Designing a minibinder against an ELMO domain-containing protein

The target was an ELMO domain-containing protein from asterids, possibly a single domain of it: MGWQGSDPSTDFRGGGYVSLENLIFFAKFYLDAFQSLLHKRDGSRAEWEYPFAVAGINLSFMLVQMLDLQSGKPTTMAGIRFLEFLSEDEMAFDNLYCVAFRLMDAQWLAKRASYMEFNDVLKSTRTQLERELALEDVFSVRDLPAYNLLKR

The starting minibinder: SRAKAIYRIFKIQARQIGLQLGLYTSNYSDLSDEQKERLFKEIEKYLIRIAKENPEHKGIAEKFLKDIYKEIFLGQ

Co-folded model of the target and the binder:
Amino acid sequence: MGWQGSDPSTDFRGGGYVSLENLIFFAKFYLDAFQSLLHKRDGSRAEWEYPFAVAGINLSFMLVQMLDLQSGKPTTMAGIRFLEFLSEDEMAFDNLYCVAFRLMDAQWLAKRASYMEFNDVLKSTRTQLERELALEDVFSVRDLPAYNLLKR
Amino acid sequence: SRAKAIYRIFKIQARQIGLQLGLYTSNYSDLSDEQKERLFKEIEKYLIRIAKENPEHKGIAEKFLKDIYKEIFLGQ
Repeated sequence: MGWQGSDPSTDFRGGGYVSLENLIFFAKFYLDAFQSLLHKRDGSRAEWEYPFAVAGINLSFMLVQMLDLQSGKPTTMAGIRFLEFLSEDEMAFDNLYCVAFRLMDAQWLAKRASYMEFNDVLKSTRTQLERELALEDVFSVRDLPAYNLLKR
Repeated sequence: SRAKAIYRIFKIQARQIGLQLGLYTSNYSDLSDEQKERLFKEIEKYLIRIAKENPEHKGIAEKFLKDIYKEIFLGQ
């Protein structure tokens, strides 16, 4: 299968297009971090890497579920804190998406993960975001410790 | 404000509904008429449910429904 795994455009074909809105925001506001994610497919990382489009779709679904956004009335600490952030920042979800993507990539590298461990890394990313959202000194997405990953 | 946050949640959920339907685009003009109808009906179902379960959000849900109709069908 010559098109699977290494070509970002191939990752966008497998049943639909990834939402461009999150990616446009990411490239516009965090270009260096976005380019770092795109260029990680060279060398040995390409053999062990998660598909970019799969990560993007799963991170979006994970965040909506983690924050309980589908209910219209979040009951978890993470959802309640996020609603507060969203009341002050219309881009809070887009910012959190970028943080989550960078955090997932950092955890992928730290664990030396293969694709067989993708769901484990996604779960670990969720757990870390939940911990950071519960911190008393976090009043916006920009206050999350993982936000620093976007500055690298 | 809280009202702005709820409206913004509806925007996020409309995008999520599109993803669940396999409509992976941020530009509604790329959708066929059938896809636009499917997307709008699912968003409408969601907003009707939210208004029933959360009467305090009914006004915001109605406003969002009007706005998303314009965005999906009228390019506004």

The structures and binding effects described here, however plausible, were computed and never measured.

1. The predicted consequence of Y24F for complex formation was no real difference from the starting design, our first baseline. This binder loop residue lay against target Y17 with or without its hydroxyl, suggesting that the ring was enough for that contact. Binder Q16 lost touch with target F61, and the mutation was not kept.

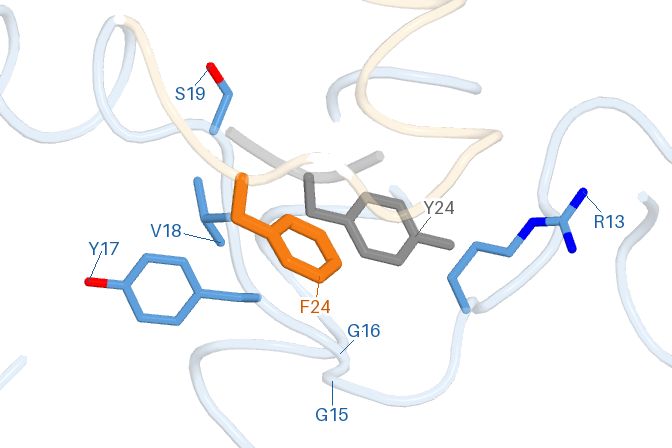
Y24F near target Y17, V18 and S19, with the old side chain in gray, the new one in orange and target residues in blue. Only one of the repeated predictions is pictured each time, with dashes for its possible hydrogen bonds; some don't hold up in repeat predictions, and the text doesn't count them.

2. The S26V design was predicted to bind about as well as the baseline. Serine and valine both rested against target E21, so this loop position seemed to have no special need for a hydroxyl. The baseline stayed as it was.

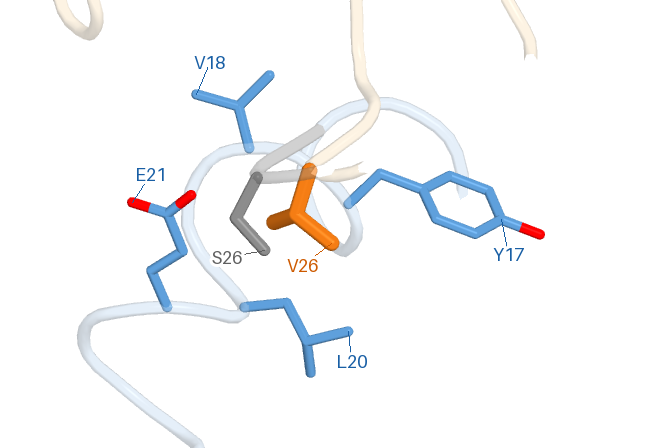
S26V beside target V18, L20 and E21.

3. When I12F was introduced, the computed verdict was weaker binding. Isoleucine, on the binder's first helix, had sat against target L69 and F93. The phenylalanine design could not be placed reliably, so its contacts were unknown. Perhaps the rigid ring was too large for this hydrophobic site. We kept isoleucine.

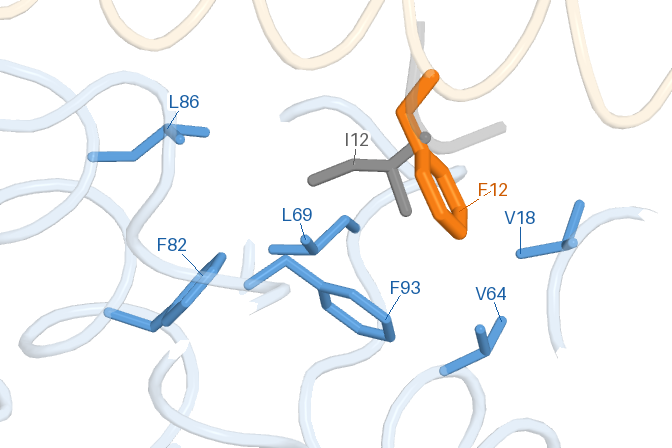
I12F among target L69, F82, L86 and F93.

4. For Q13M, the predicted effect on complex formation was a large gain. Glutamine, in the first helix, had touched target L69 and Q70, and methionine reached V64 as well. A flexible, nonpolar chain probably suited that greasy surface better than an amide, which is costly to take out of water. Elsewhere, binder I12 met target L86, binder Y46 hydrogen-bonded to the backbone of target L69, and binder Y24 shifted from target Y17 to I57. This became the baseline.

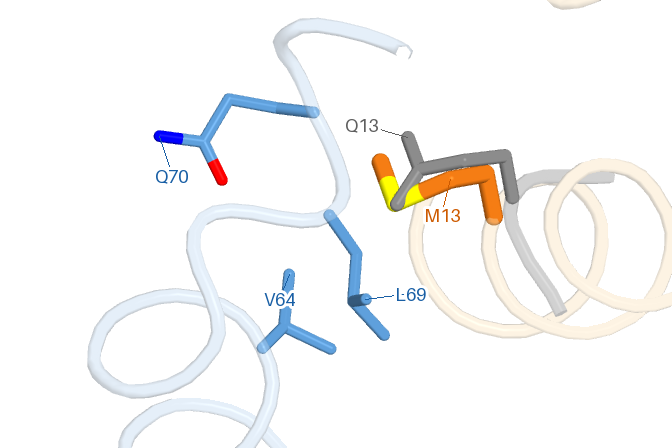
Q13M with target V64, L69 and Q70.

5. The design combining A5V and I9F was predicted to bind far less well than the baseline. Both positions lay in the first helix. Alanine had touched target L83, L86 and S87, whereas valine retained only S87. Phenylalanine extended position 9 from target L69 to G72, P74 and L83, but binder I12 lost L69. The added bulk may have propped the helix away, though neither mutation could be blamed individually. Both were dropped.

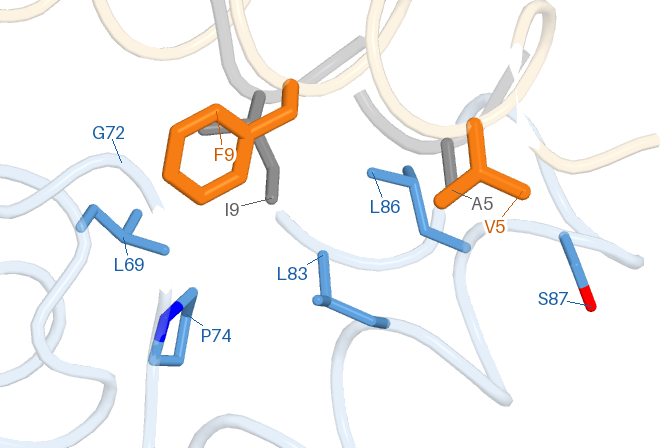
A5V and I9F facing target L69, P74, L83 and S87.

6. With Y46R, the modelled verdict was a severe impairment of binding. Tyrosine, on the second helix, had leaned on target Q70 and hydrogen-bonded to the backbone of target L69; arginine only grazed Q70. Binder M13 also lost target V64 and L69, and binder I12 lost target L86, so the tyrosine may have braced the hydrophobic centre. A new salt bridge from binder E56 to target K73 did not compensate, and tyrosine stayed.

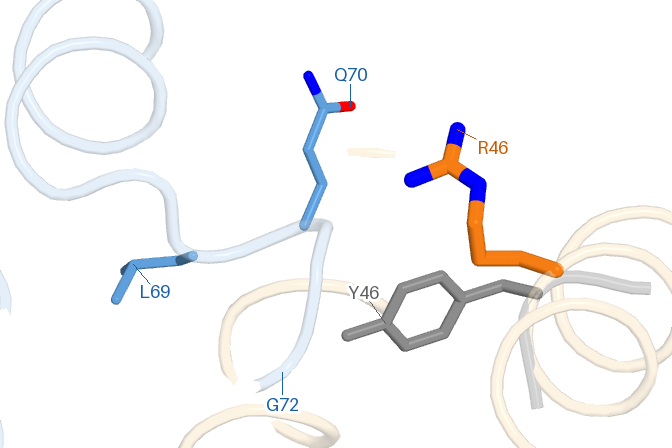
Y46R next to target L69, Q70 and G72.

7. The expected consequence of I9L was a gain in binding. In the baseline, isoleucine touched only target L69, while leucine added G72 and L83. Moving the branch away from the backbone probably improved the fit, and leucine also tends to favor helices. Binder R8 gained a hydrogen bond to the backbone of target S87, although binder A5 and I12 lost target L83 and L69, respectively. We carried L9 forward.

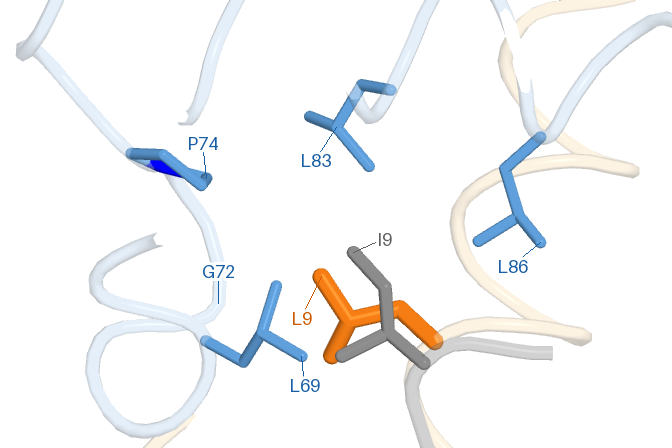
I9L among target L69, G72, P74 and L83.

8. The design with G18Q and E44K was a better predicted binder than the baseline. Neither position, in the first and second helices respectively, held a steady contact with the target before or after. Binder I12 regained target L69 and binder Y24 left target Y17, but the contacts offered no clear explanation. Replacing glycine might have steadied the helix, or the charge reversal might have helped. The pair entered the baseline together.

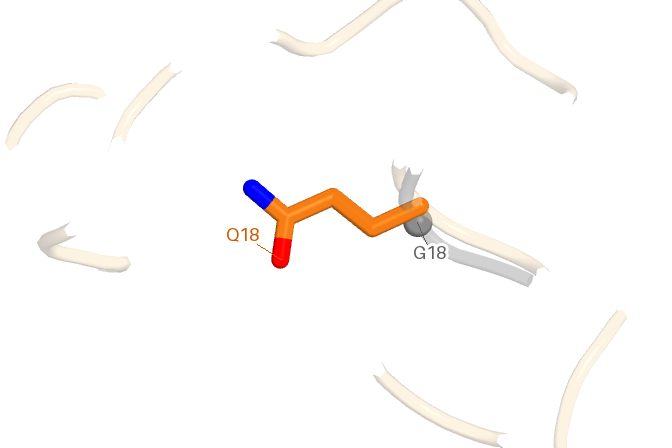
G18Q, with no target residue close enough to be drawn.

9. When R8P went in, predicted binding was essentially unchanged. Proline kept the contacts with target L86 and E90 but gave up arginine's hydrogen bonds to the backbone of L86 and S87. Binder K4 and A5 picked up target S87 and L83, respectively, while binder L9 lost target L69 and G72. Proline usually disrupts helices, but may have been tolerated this near the start of one. The baseline kept arginine.

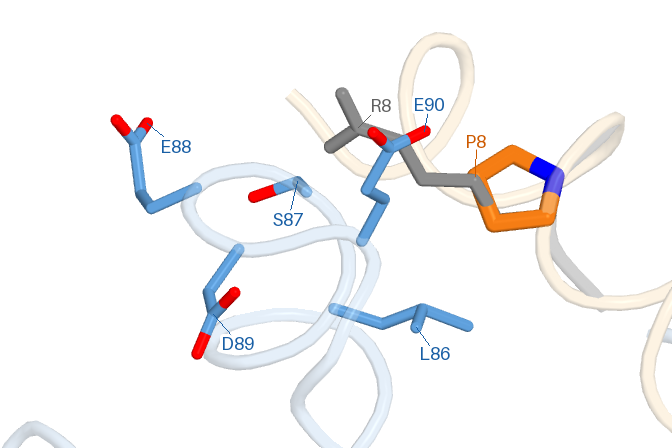
R8P alongside target L86, S87 and E90.

10. R8Y made no appreciable difference to computed complex formation. Tyrosine also lay against target L86 and E90, and hydrogen-bonded to E90 in place of arginine's bonds to the target backbone. With such different side chains performing alike, position 8 appeared permissive. The mutation was not adopted.

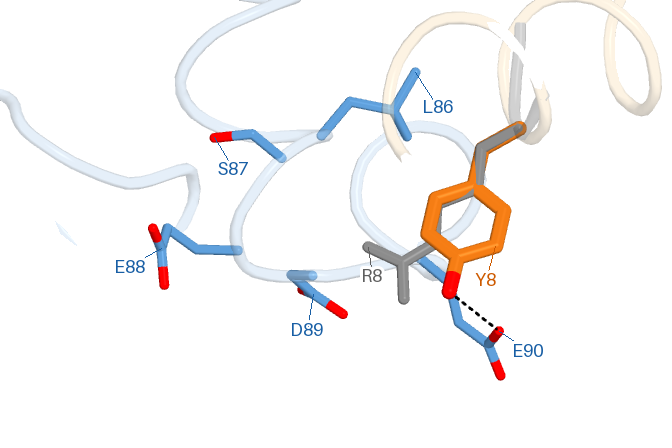
R8Y alongside target L86, S87 and E90.

11. The design carrying Q16K and Q20L was expected to bind much more weakly than the baseline. Both glutamines, in the first helix, had touched target F61, and Q16 had also met V64. Leucine kept F61, but lysine left it, retaining V64, touching F93 and hydrogen-bonding to S60. Binder I12 and L19 lost target L69 and F61, respectively. A charge amid nonpolar residues may have been costly, but the mutations were not separated, and both were discarded.

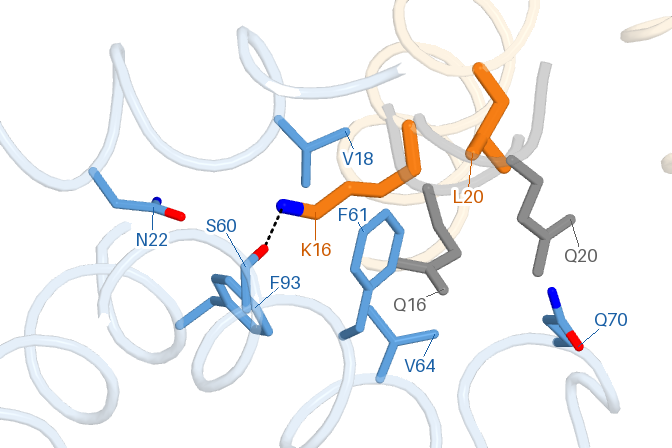
Q16K and Q20L around target S60, F61, V64 and F93.

12. When I12Y and Q16L were introduced together, the verdict was a large drop in predicted binding. Isoleucine had nestled among target L69, F82, L86 and F93, and glutamine against F61 and V64. No trustworthy arrangement emerged for the new complex. An oversized ring at position 12 would fit with the I12F result, though leucine could have contributed. Neither mutation was retained.

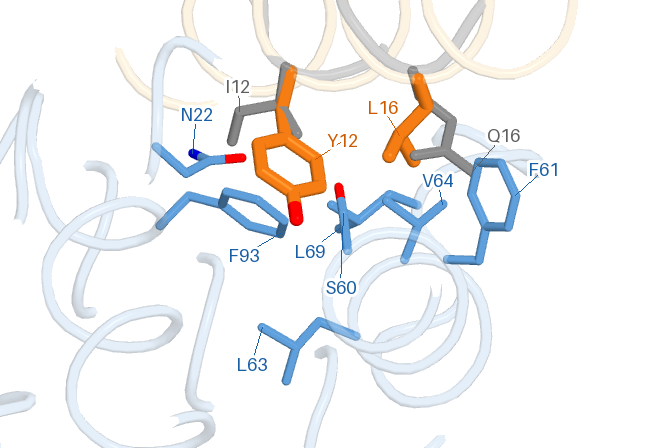
I12Y and Q16L, laid onto the earlier design's pose, near target F61, V64, L69 and F93.

13. For H57N, the modelled consequence was a gain in binding. Histidine and asparagine alike only brushed target G72, so the benefit was probably indirect. Binder L9 gained contact with target P74 and L83, and binder N54 with target K73. The smaller residue may have let its loop settle closer to the target. This design became the baseline.

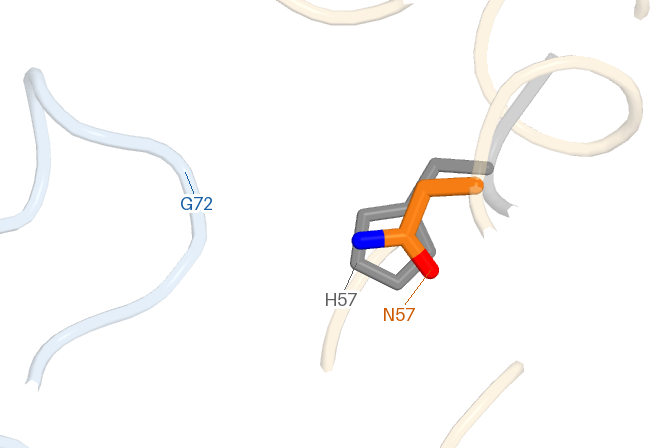
H57N near target G72.

14. The design pairing S1H with T25Y was a worse predicted binder than the baseline. At the binder's tip, both serine and histidine just skimmed target S87. In the loop, threonine had lightly touched target S19, while tyrosine found no steady partner, and binder Y24 and S26 lost their backbone hydrogen bonds to S19. That pointed toward a disturbed loop, without isolating the cause. We kept neither mutation.

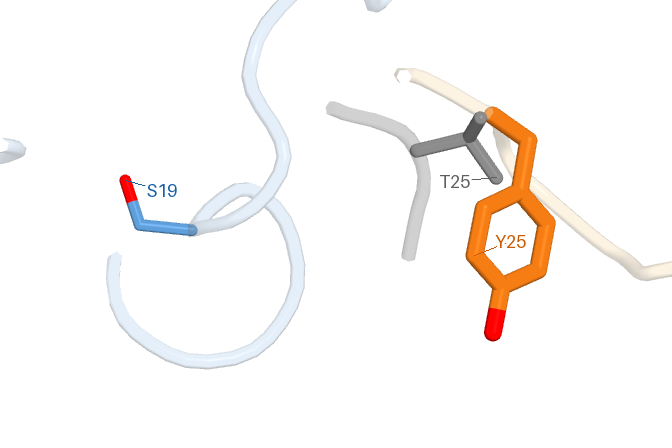
T25Y near target S19.

15. With L9M, the computed verdict on binding was little change. Methionine preserved leucine's contacts with target L69, G72 and L83, but not P74. A nonpolar chain of similar size evidently served about equally well, and leucine remained.

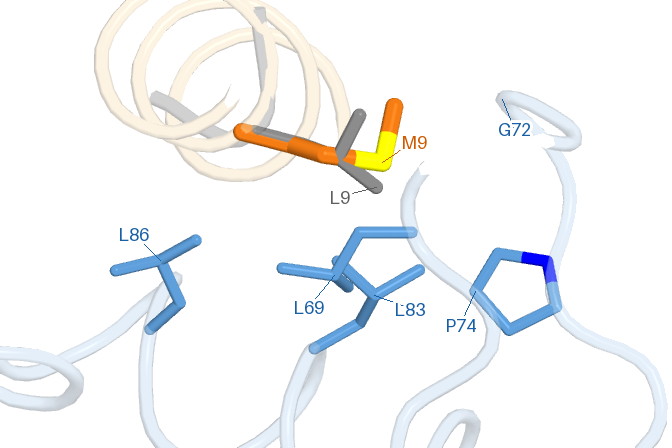
L9M among target L69, G72, P74 and L83.

16. The predicted effect of T25S on complex formation was negligible. Serine, like threonine, made only glancing contact with target S19, suggesting that the methyl group contributed little in this loop. The baseline was unchanged.

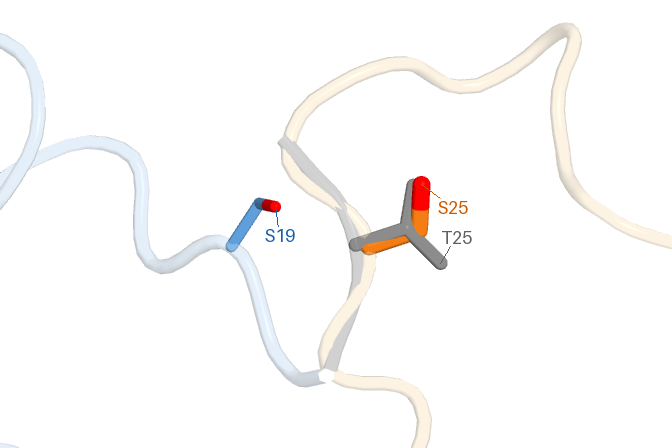
T25S near target S19.

17. The K4R design was modelled as roughly the baseline's equal in binding. Lysine, early in the first helix, had hardly reached target S87, whereas arginine hydrogen-bonded to its backbone. Binder Q16 gained a bond to target S60, but binder Y24 traded target V18 for Y17 and lost its backbone bond to S19. These shifts may have cancelled out, and lysine stayed.

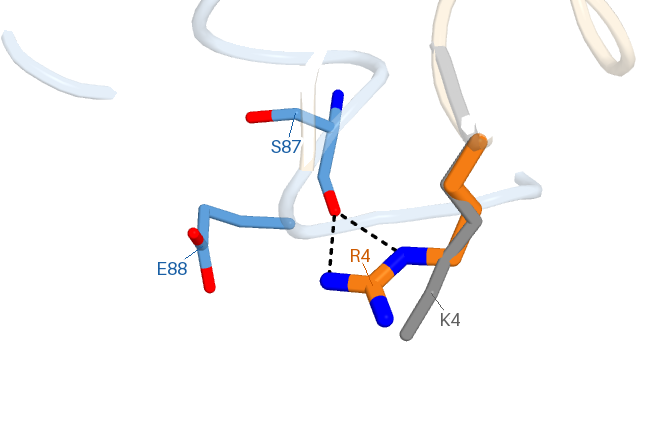
K4R beside target S87 and E88.

18. When S26N and Y46I were introduced, predicted binding was greatly impaired. Serine had touched target E21 and made a backbone hydrogen bond with S19; asparagine met L20 instead. Isoleucine lost tyrosine's bond to the backbone of target L69 and scarcely reached Q70. Binder L9 and I12 also lost target P74 and L69, respectively. The loss at position 46 echoed Y46R, although S26N may have shared responsibility. Both were dropped.

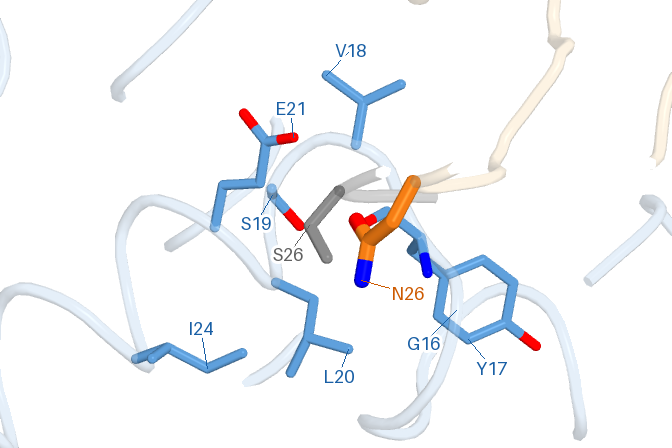
S26N near target S19, L20 and E21.

The best overall was design 13, carrying I9L, Q13M, G18Q, E44K and H57N. It had a confidently modelled interface and was predicted to bind far better than the starting design.

Its sequence: SRAKAIYRLFKIMARQIQLQLGLYTSNYSDLSDEQKERLFKEIKKYLIRIAKENPENKGIAEKFLKDIYKEIFLGQ

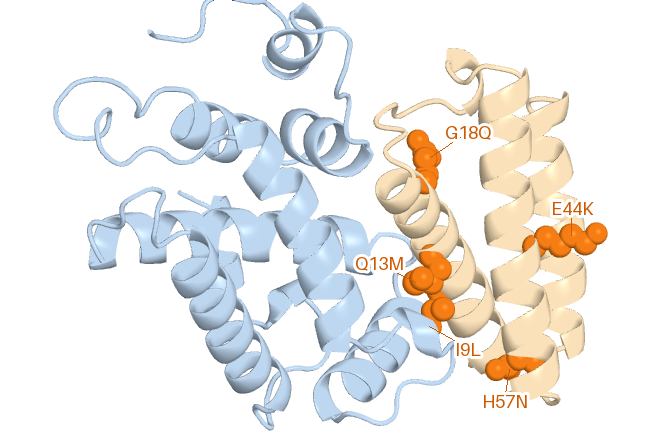
The whole final complex, with the target in pale blue, the binder in pale orange and side chains that differ from the start as orange spheres.

So what did this target want? The predictions favored a helix presenting medium-sized nonpolar side chains to the surface around target L69: leucine or methionine at binder position 9, isoleucine at 12 and, most clearly, methionine at 13. On the second helix they favored Y46, lying against target Q70 and bonding to the backbone of L69.

Around that centre, the best model had binder A5 against target L83, binder Q16, L19 and Q20 against target F61, and the backbone of binder Y24 and S26 bonded to target S19. Salt bridges joined binder R15 to target E21 and binder E56 to target K73, though neither was tested directly. Asparagine at binder position 57 and the Q18 and K44 pair were also favored, despite little direct contact, while positions 4 and 8 tolerated the substitutions tried.

The predictions argued against aromatic rings at binder position 12 and against giving up Y46. With less certainty, because the mutations came in pairs, they also discouraged extra bulk at positions 5 and 9, lysine at 16 and a large residue at 25.